Target, the N-terminal domain of a bifunctional DNA primase/polymerase from Streptomyces: MLPAAQLASRPLNVKVGADFDIVVLPEEQARKAVDALAHCRPHPIGAAMARRSEWVLFLPPGSGLGAQWPTPARHFDSGTLQVPPLLTVCEEPRWVRLGNTVHGGRAYTAPLVLHPLLPLLG
Binder at the start, a nanobody (VHH): QVQLVESGGGLVQAGGSLRLSCVVSGSSSGDYFMGWYRQAPGKQRELVAAIDDDGDTEYVDSVKGRFTISKDNAKKTVYLQMNSLKPEDTADYFCNLRGYGRSREDVWGQGTQVTVSS

Co-folded model of the target and the binder:
Amino acid sequence: MLPAAQLASRPLNVKVGADFDIVVLPEEQARKAVDALAHCRPHPIGAAMARRSEWVLFLPPGSGLGAQWPTPARHFDSGTLQVPPLLTVCEEPRWVRLGNTVHGGRAYTAPLVLHPLLPLLG
Amino acid sequence: QVQLVESGGGLVQAGGSLRLSCVVSGSSSGDYFMGWYRQAPGKQRELVAAIDDDGDTEYVDSVKGRFTISKDNAKKTVYLQMNSLKPEDTADYFCNLRGYGRSREDVWGQGTQVTVSS
């Protein structure tokens, strides 16, 4: 799904909650999470796109964890998301993490790692 | 304030190799989403390869298996190793740094010309 959208010639509309859920959080918090997990292999934070000073992270479907996600992060399991091609350089949304690895990396962010980490990042 | 300086272009015969370099200056951040793009005369600029801060990469199909994007975070440098070059690879090659946060505009290098003779 995500590699095909990244290589497409035009933006694609995809359904949230079918093949993936999303978490939206401030860019500063997202970058702190990436840095905090920099030595983990594979990196628990997967594909990400940026929009309006926020990052959209892609998670496995059903990643609500039965609990509220810590503010300011917001979890969504429904709706439609416009996913841009990689060529979108000066427009929003735009890719900031590919999440595509030939070597068995993850397109999706690990919710059981991200969720408990967020309150610790401040 | 961030600047990209490309180097490594030139004239090469088909089947040959070149290594392009893109040095990032003026940034305190080590986290970069970067890519190489190319533009042939009379054509629009197209993606060649991208690399994120985690080192994940993506390539257009026409260069898969021949080109490799890589980075050296200590040197703030992104490379494009181009092997098995074809005349169709002839273009100006541009390095790109994706904008984020307050400075949301992408940064582009000046370009470096690659010419592949048959």

Both chains are numbered sequentially as shown. The structures and binding outcomes described here come from a structure prediction model, not from experiments, so whether any of these designs really binds is unknown.

The site on the target centers on a strand, R94 to R97, where basic residues alternate with the hydrophobic W95 and V96. Around it lie L86 and L87, the loop from L98 to A107, the H43 to G46 loop, and a helix carrying R31 and V34. In the starting model, the binder's F33 (CDR1) sits on the strand, its CDR2 aspartates face R97 and L98, and its CDR3 runs along R94 and R31. Each round below changes the best design so far.

## Round 1: F33I and E58V

F33 in CDR1 packs on the target's L86, W95, V96, R97 and L98. E58, late in CDR2, lies against L7 and L86. Together, the two changes are predicted to strengthen binding, and both are carried forward. I33 keeps W95, V96 and L98, while V58 touches L7 and R106. A likely reason is that valine suits greasy L7 better than a charged glutamate does, though the changes are not tested separately.

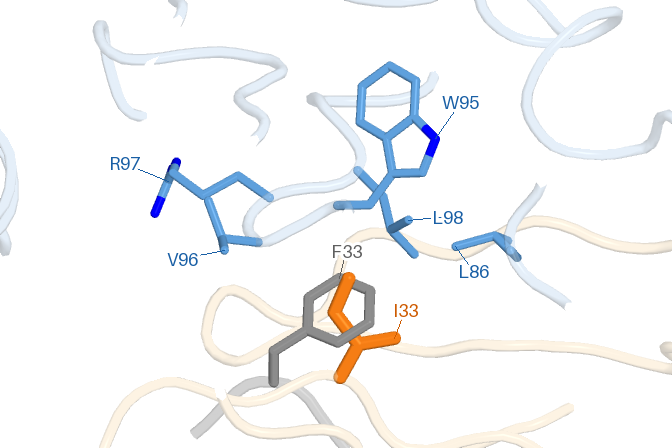
F33I beside the target's L86, W95, V96, R97 and L98, with the old side chain gray, the new one orange and the target blue. These views use one predicted model apiece and draw its polar contacts as dashes; the discussion ignores those that don't recur across predictions.

## Round 2: D31I and I33P

D31 in CDR1 now forms a salt bridge with the target's R31, and I33 packs on W95, V96 and L98. With both replaced, predicted affinity holds about level, and the best design so far stays as it was. I31 still packs on R31, and P33 keeps W95 and V96 but not L98. The neighboring Y32 picks up V96, which may offset part of what is lost.

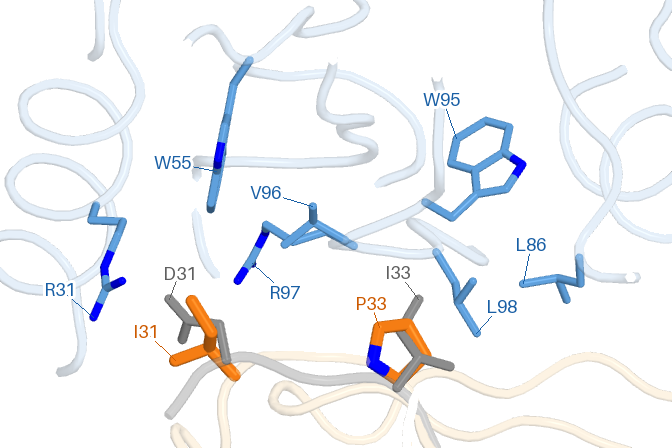
D31I and I33P near the target's R31, W55, W95, V96 and L98.

## Round 3: D52S and D56E

Both positions are in CDR2. D52 packs on the target's L98 and its side chain hydrogen-bonds to that residue's backbone; D56 touches G99 and N100 and bonds to the backbone of N100. The pair is predicted to weaken binding and is dropped. E56 gains a salt bridge with R97, but S52 has no steady contact, and I33 and V58 lose W95 and L7. The shorter serine probably cannot replace what D52 does at L98.

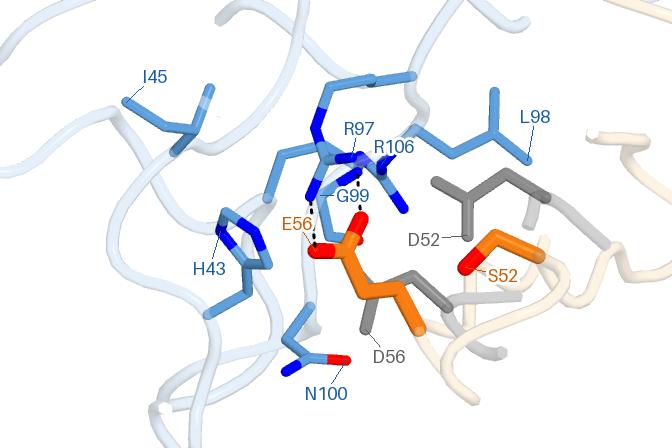
D52S and D56E near the target's R97, L98, G99 and N100.

## Round 4: D52Y and D54L

D52 holds L98 as before, while D54, also in CDR2, packs on H43 and forms a salt bridge with the target's R97. Predicted affinity falls sharply with both aspartates gone, so neither change is kept. The model no longer places the binder reliably, and new contacts cannot be read. The loss of two negative charges beside a basic residue may contribute, but the pair does not show which change matters more.

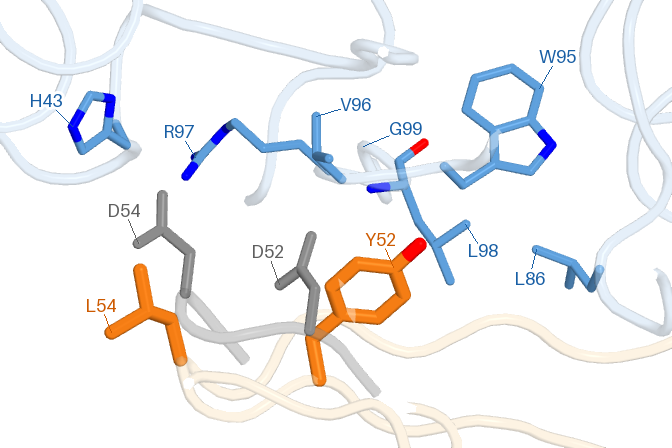
D52Y and D54L near the target's H43, R97, L98 and G99.

## Round 5: D54K

This change reverses the charge at position 54, where D54 touches H43 and pairs with R97. Predicted affinity is essentially unchanged, and D54 stays. K54 packs on H43 and R97 despite the like charge, while the neighboring D53 takes up a salt bridge with R97. That replacement salt bridge may be why the reversal costs so little.

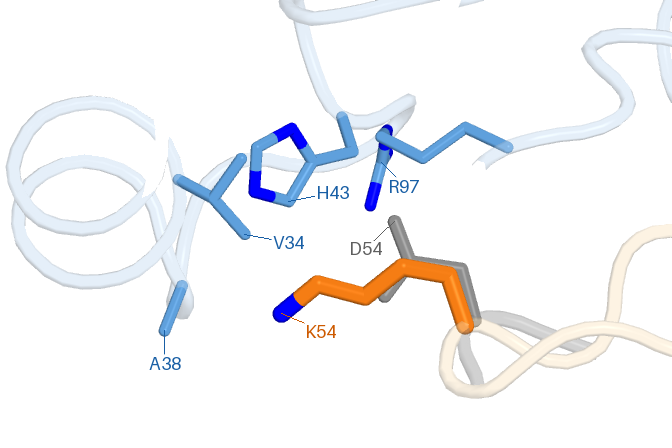
D54K near the target's H43 and R97.

## Round 6: A50M and R98W

A50, at the start of CDR2, only grazes L86 and L98. R98 in CDR3 packs on the target's R94, and its side chain hydrogen-bonds to the backbone of L86. This combination is predicted to weaken binding and goes no further. M50 packs on L86 and W98 still covers R94, but the bond to L86 disappears, as does D31's salt bridge with R31. Tryptophan cannot supply arginine's charge, yet the larger residue at 50 could equally be responsible.

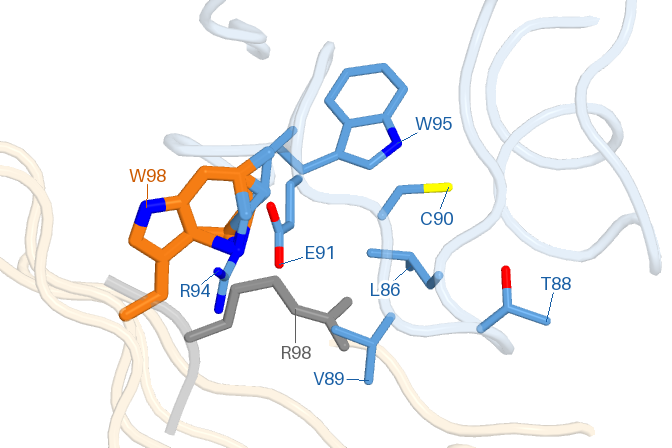
R98W near the target's L86, R94 and W95.

## Round 7: R104N

R104, near the end of CDR3, packs on the target's E91 and sits close to the like-charged R94. The model sees no real difference in binding with asparagine here, and R104 is retained. N104 makes no steady contact, while D31 gains W55. Relief from the repulsion at R94 may balance the contact lost at E91.

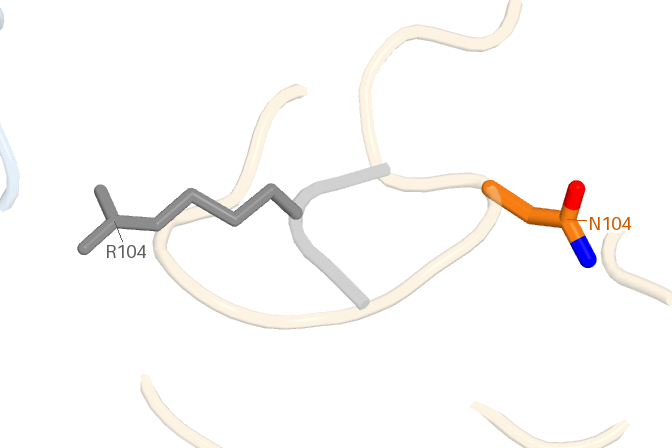
R104N, with the old binder laid onto the new pose; no target residue is close enough to be drawn.

## Round 8: D56S and V58F

D56 packs on G99 and N100 and bonds to the backbone of N100, while V58 sits against the target's L7 and R106. The pair is predicted to weaken binding severely, and the best design so far is untouched. With no trustworthy placement, the contacts of S56 and F58 cannot be described. Phenylalanine may simply be too large where valine fits, but the lost aspartate is an equally open explanation.

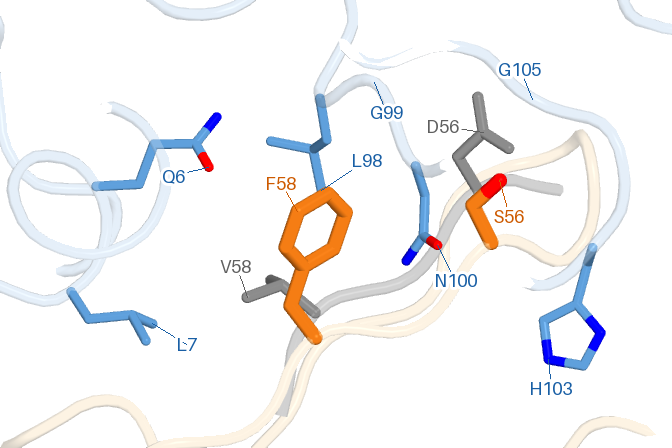
D56S and V58F near the target's L7, L98, G99 and N100.

## Round 9: A50M

Here the change at position 50 stands alone; A50 still only grazes the target's L86 and L98. It is predicted to weaken binding by itself, and alanine remains. M50 does pack on L86, and V58 shifts onto L86 and L98, but D31 loses its salt bridge with R31. The added bulk probably disturbs the fit more than its new contact repays. It could account for the result of round 6, leaving W98 unjudged.

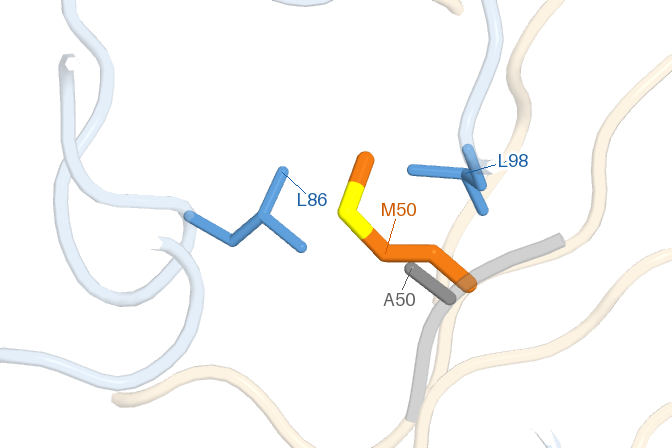
A50M beside the target's L86 and L98.

## Round 10: I33K and D52K

I33 packs on W95, V96 and L98, and D52 holds L98 by packing and by a side-chain bond to its backbone. Two lysines in their place bring a steep drop in predicted affinity, and both are discarded. The binder has no reliable modelled position, so no new contacts can be given. A likely problem is positive charge set among hydrophobic residues and near the target's R97, although the two lysines are not separated.

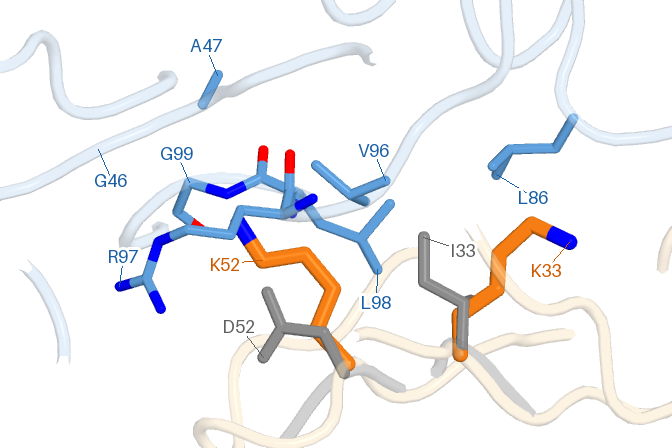
I33K and D52K, laid onto the earlier design's pose, near the target's L86, V96, R97 and L98.

## Round 11: Y100H and E105N

Y100 in CDR3 packs on the target's R31, W55, R94 and V96, and its backbone bonds to R31. The backbone of E105 bonds to R94. Predicted affinity barely moves with both replaced, and the original pair is kept. H100 retains only V96, and N105 just grazes R94. The contacts do not explain why so much can be lost without a predicted penalty.

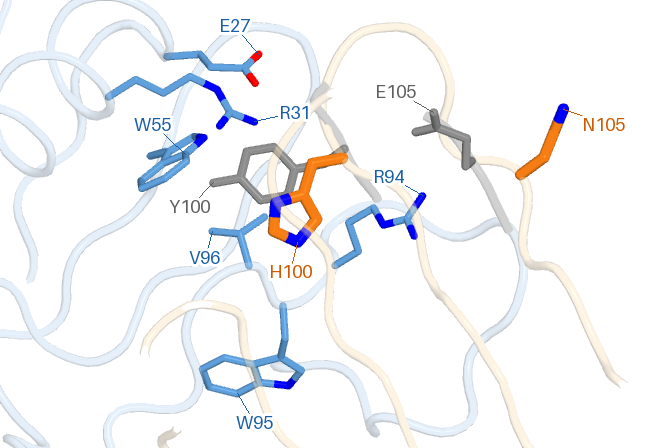
Y100H and E105N near the target's R31, W55, R94 and V96.

## Round 12: T57Y

T57 in CDR2 meets the target through its backbone, which bonds to T101 and R106. The tyrosine version is predicted to bind about as well, so threonine stays. Y57 packs on V102 instead, while D56 loses its bond to the backbone of N100. The new aromatic contact may roughly offset the lost polar ones.

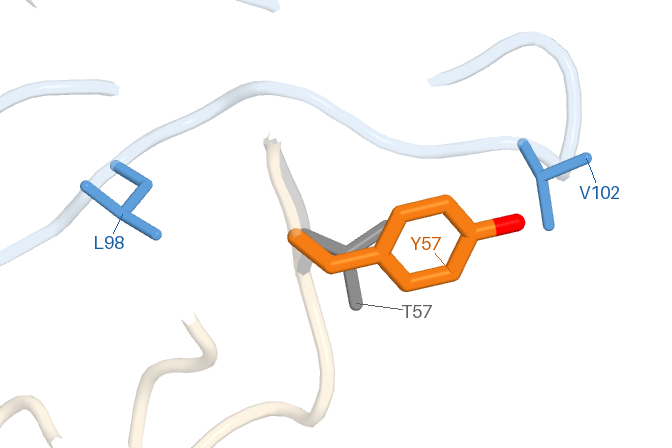
T57Y near the target's L98 and V102.

## Round 13: I33W and Y100V

I33 packs on W95, V96 and L98; Y100 covers R31, W55, R94 and V96. Exchanging both is predicted to weaken binding, and neither is carried forward. W33 packs on L86 and its side chain bonds to the backbone of W95, while V100 keeps its backbone bond to R31 but packs only on V96. Valine's smaller, non-aromatic side chain may cover the arginines less well, though W33 could share the blame.

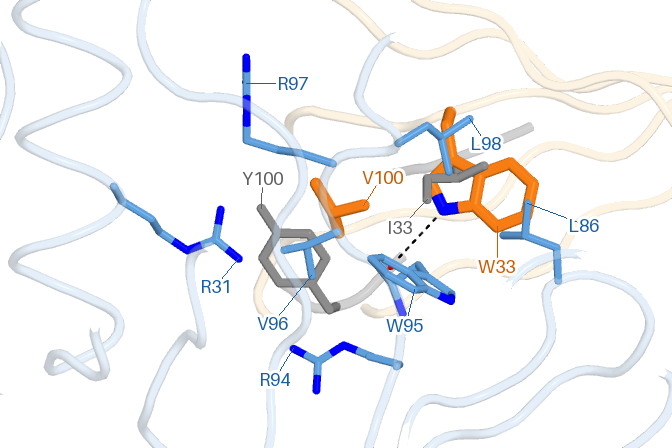
I33W and Y100V near the target's R31, L86, R94, W95 and V96.

## Round 14: Y59F and G101D

Y59, at the end of CDR2, grazes the target's L7, and G101 in CDR3 grazes R31. The outcome is a predicted tie, and the earlier residues remain. F59 still only brushes L7, and D101 comes near R31 and R94 without a firm contact. Residues this far out of the interface probably have little to lose or gain.

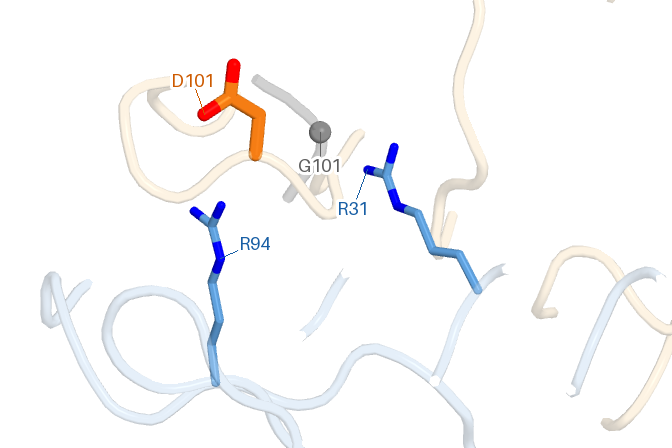
G101D near the target's R31 and R94.

## Round 15: D52S and G101V

D52 holds L98 as described, and G101 barely reaches R31. With both changed, binding is predicted to weaken, and the best design so far stands. S52 still packs on L98 but no longer bonds to its backbone; V101 only nears E27, and D31 loses its salt bridge with R31. The missing D52 bond is a plausible cause, with V101 not excluded.

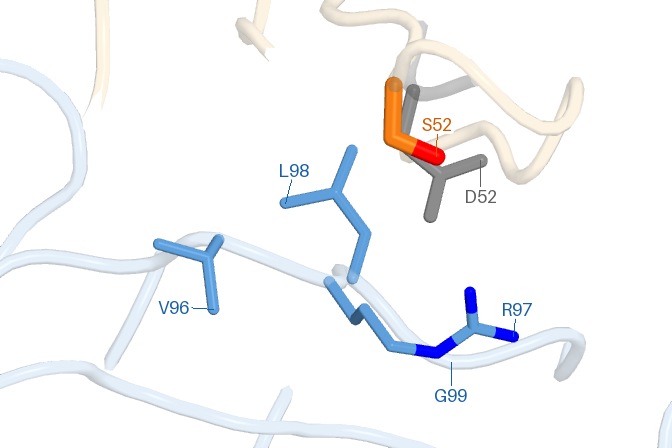
D52S near the target's V96, R97, L98 and G99.

## Round 16: D54R

D54 packs on H43 and forms a salt bridge with R97. Arginine here is predicted to strengthen binding, and it joins the best design so far. R54 keeps H43, and its side chain hydrogen-bonds to the backbone of H43, I45 and R106. It also sits near like-charged R97, and D56 and T57 lose bonds to N100 and T101. The new bonds, absent with K54, probably outweigh these costs.

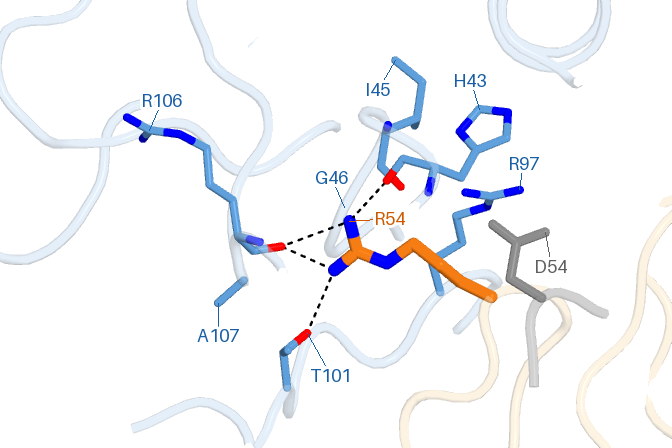
D54R near the target's H43, I45, R97 and R106.

## Round 17: Y59L and G99H

Y59 again only grazes L7, while the backbone of G99 in CDR3 bonds to the target's R94. Predicted affinity falls a long way with the two changes, and both are rejected. L59 touches L7 no more firmly, and H99 has no steady contact. R98 also loses R94, and R54 loses its bond to R106. A side chain where glycine had none may disrupt this part of CDR3, but Y59L is not ruled out.

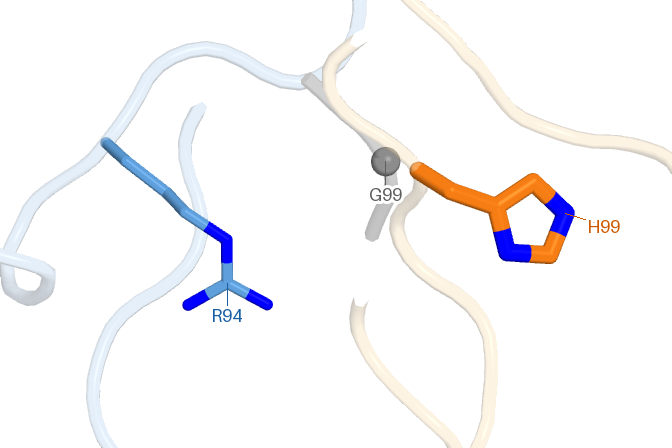
G99H near the target's R94.

## Round 18: D31I and R98K

In the current model D31 has no steady contact. R98 packs on R94 despite their like charge, and its side chain bonds to the backbone of L86. The two changes together are predicted to strengthen binding, and both are kept. I31 packs on V34 and W55, K98 retains the bond to L86, and D53 gains a salt bridge with R97. A hydrophobic side chain likely suits V34 and W55 better than aspartate, but the gain belongs to the pair.

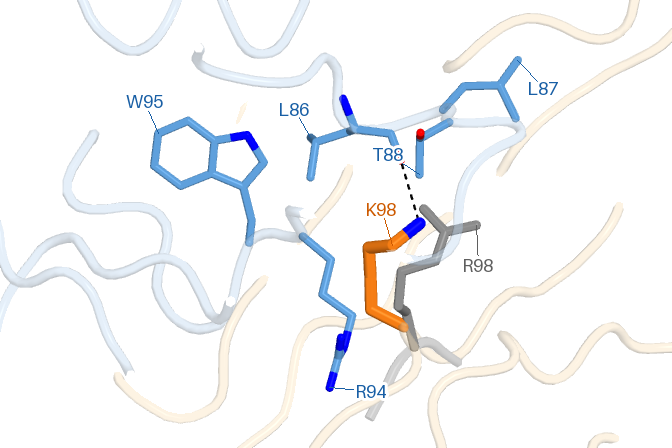
R98K near the target's L86, R94 and W95.

## The final design and what the site wants

The best design overall carries F33I, E58V, D54R, D31I and R98K, and is predicted to bind far more strongly than the starting nanobody: QVQLVESGGGLVQAGGSLRLSCVVSGSSSGIYIMGWYRQAPGKQRELVAAIDDRGDTVYVDSVKGRFTISKDNAKKTVYLQMNSLKPEDTADYFCNLKGYGRSREDVWGQGTQVTVSS

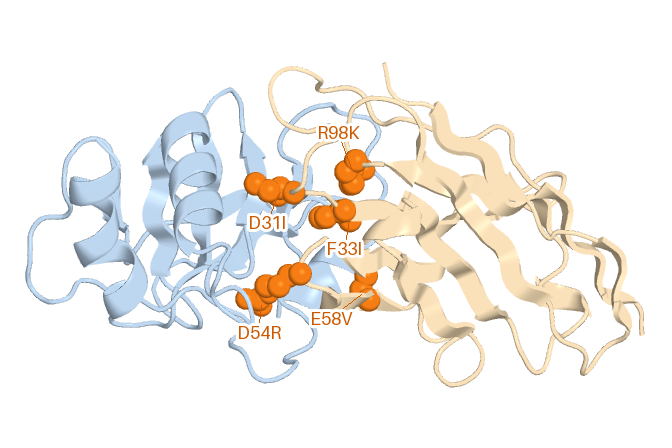
The whole final complex, with the target pale blue, the binder pale orange and the changed side chains as orange spheres.

The predictions favor a mid-sized hydrophobic residue at binder position 33, against W95, V96 and L98. Proline is tolerated alongside D31I, while the pairs containing lysine or tryptophan do worse. Isoleucine at 31 can reach V34 and W55, and valine at 58 suits L7.

In CDR2, D52 looks worth keeping for its hold on L98: every pair that replaces it is predicted to do worse, though it is never changed alone. D53 can pair with R97. Position 54 favors arginine, which reaches the backbone of H43, I45 and R106; lysine only matches aspartate. D56 is best left alone, on evidence that also comes only from pairs.

In CDR3, a basic residue at 98 can bond to the backbone of L86, and G99 is best kept as glycine, with the doubt that Y59L accompanies its only test. Positions 57 and 104 tolerate the single changes tried. The clearest thing to avoid is bulk at position 50, where methionine alone is predicted to weaken binding.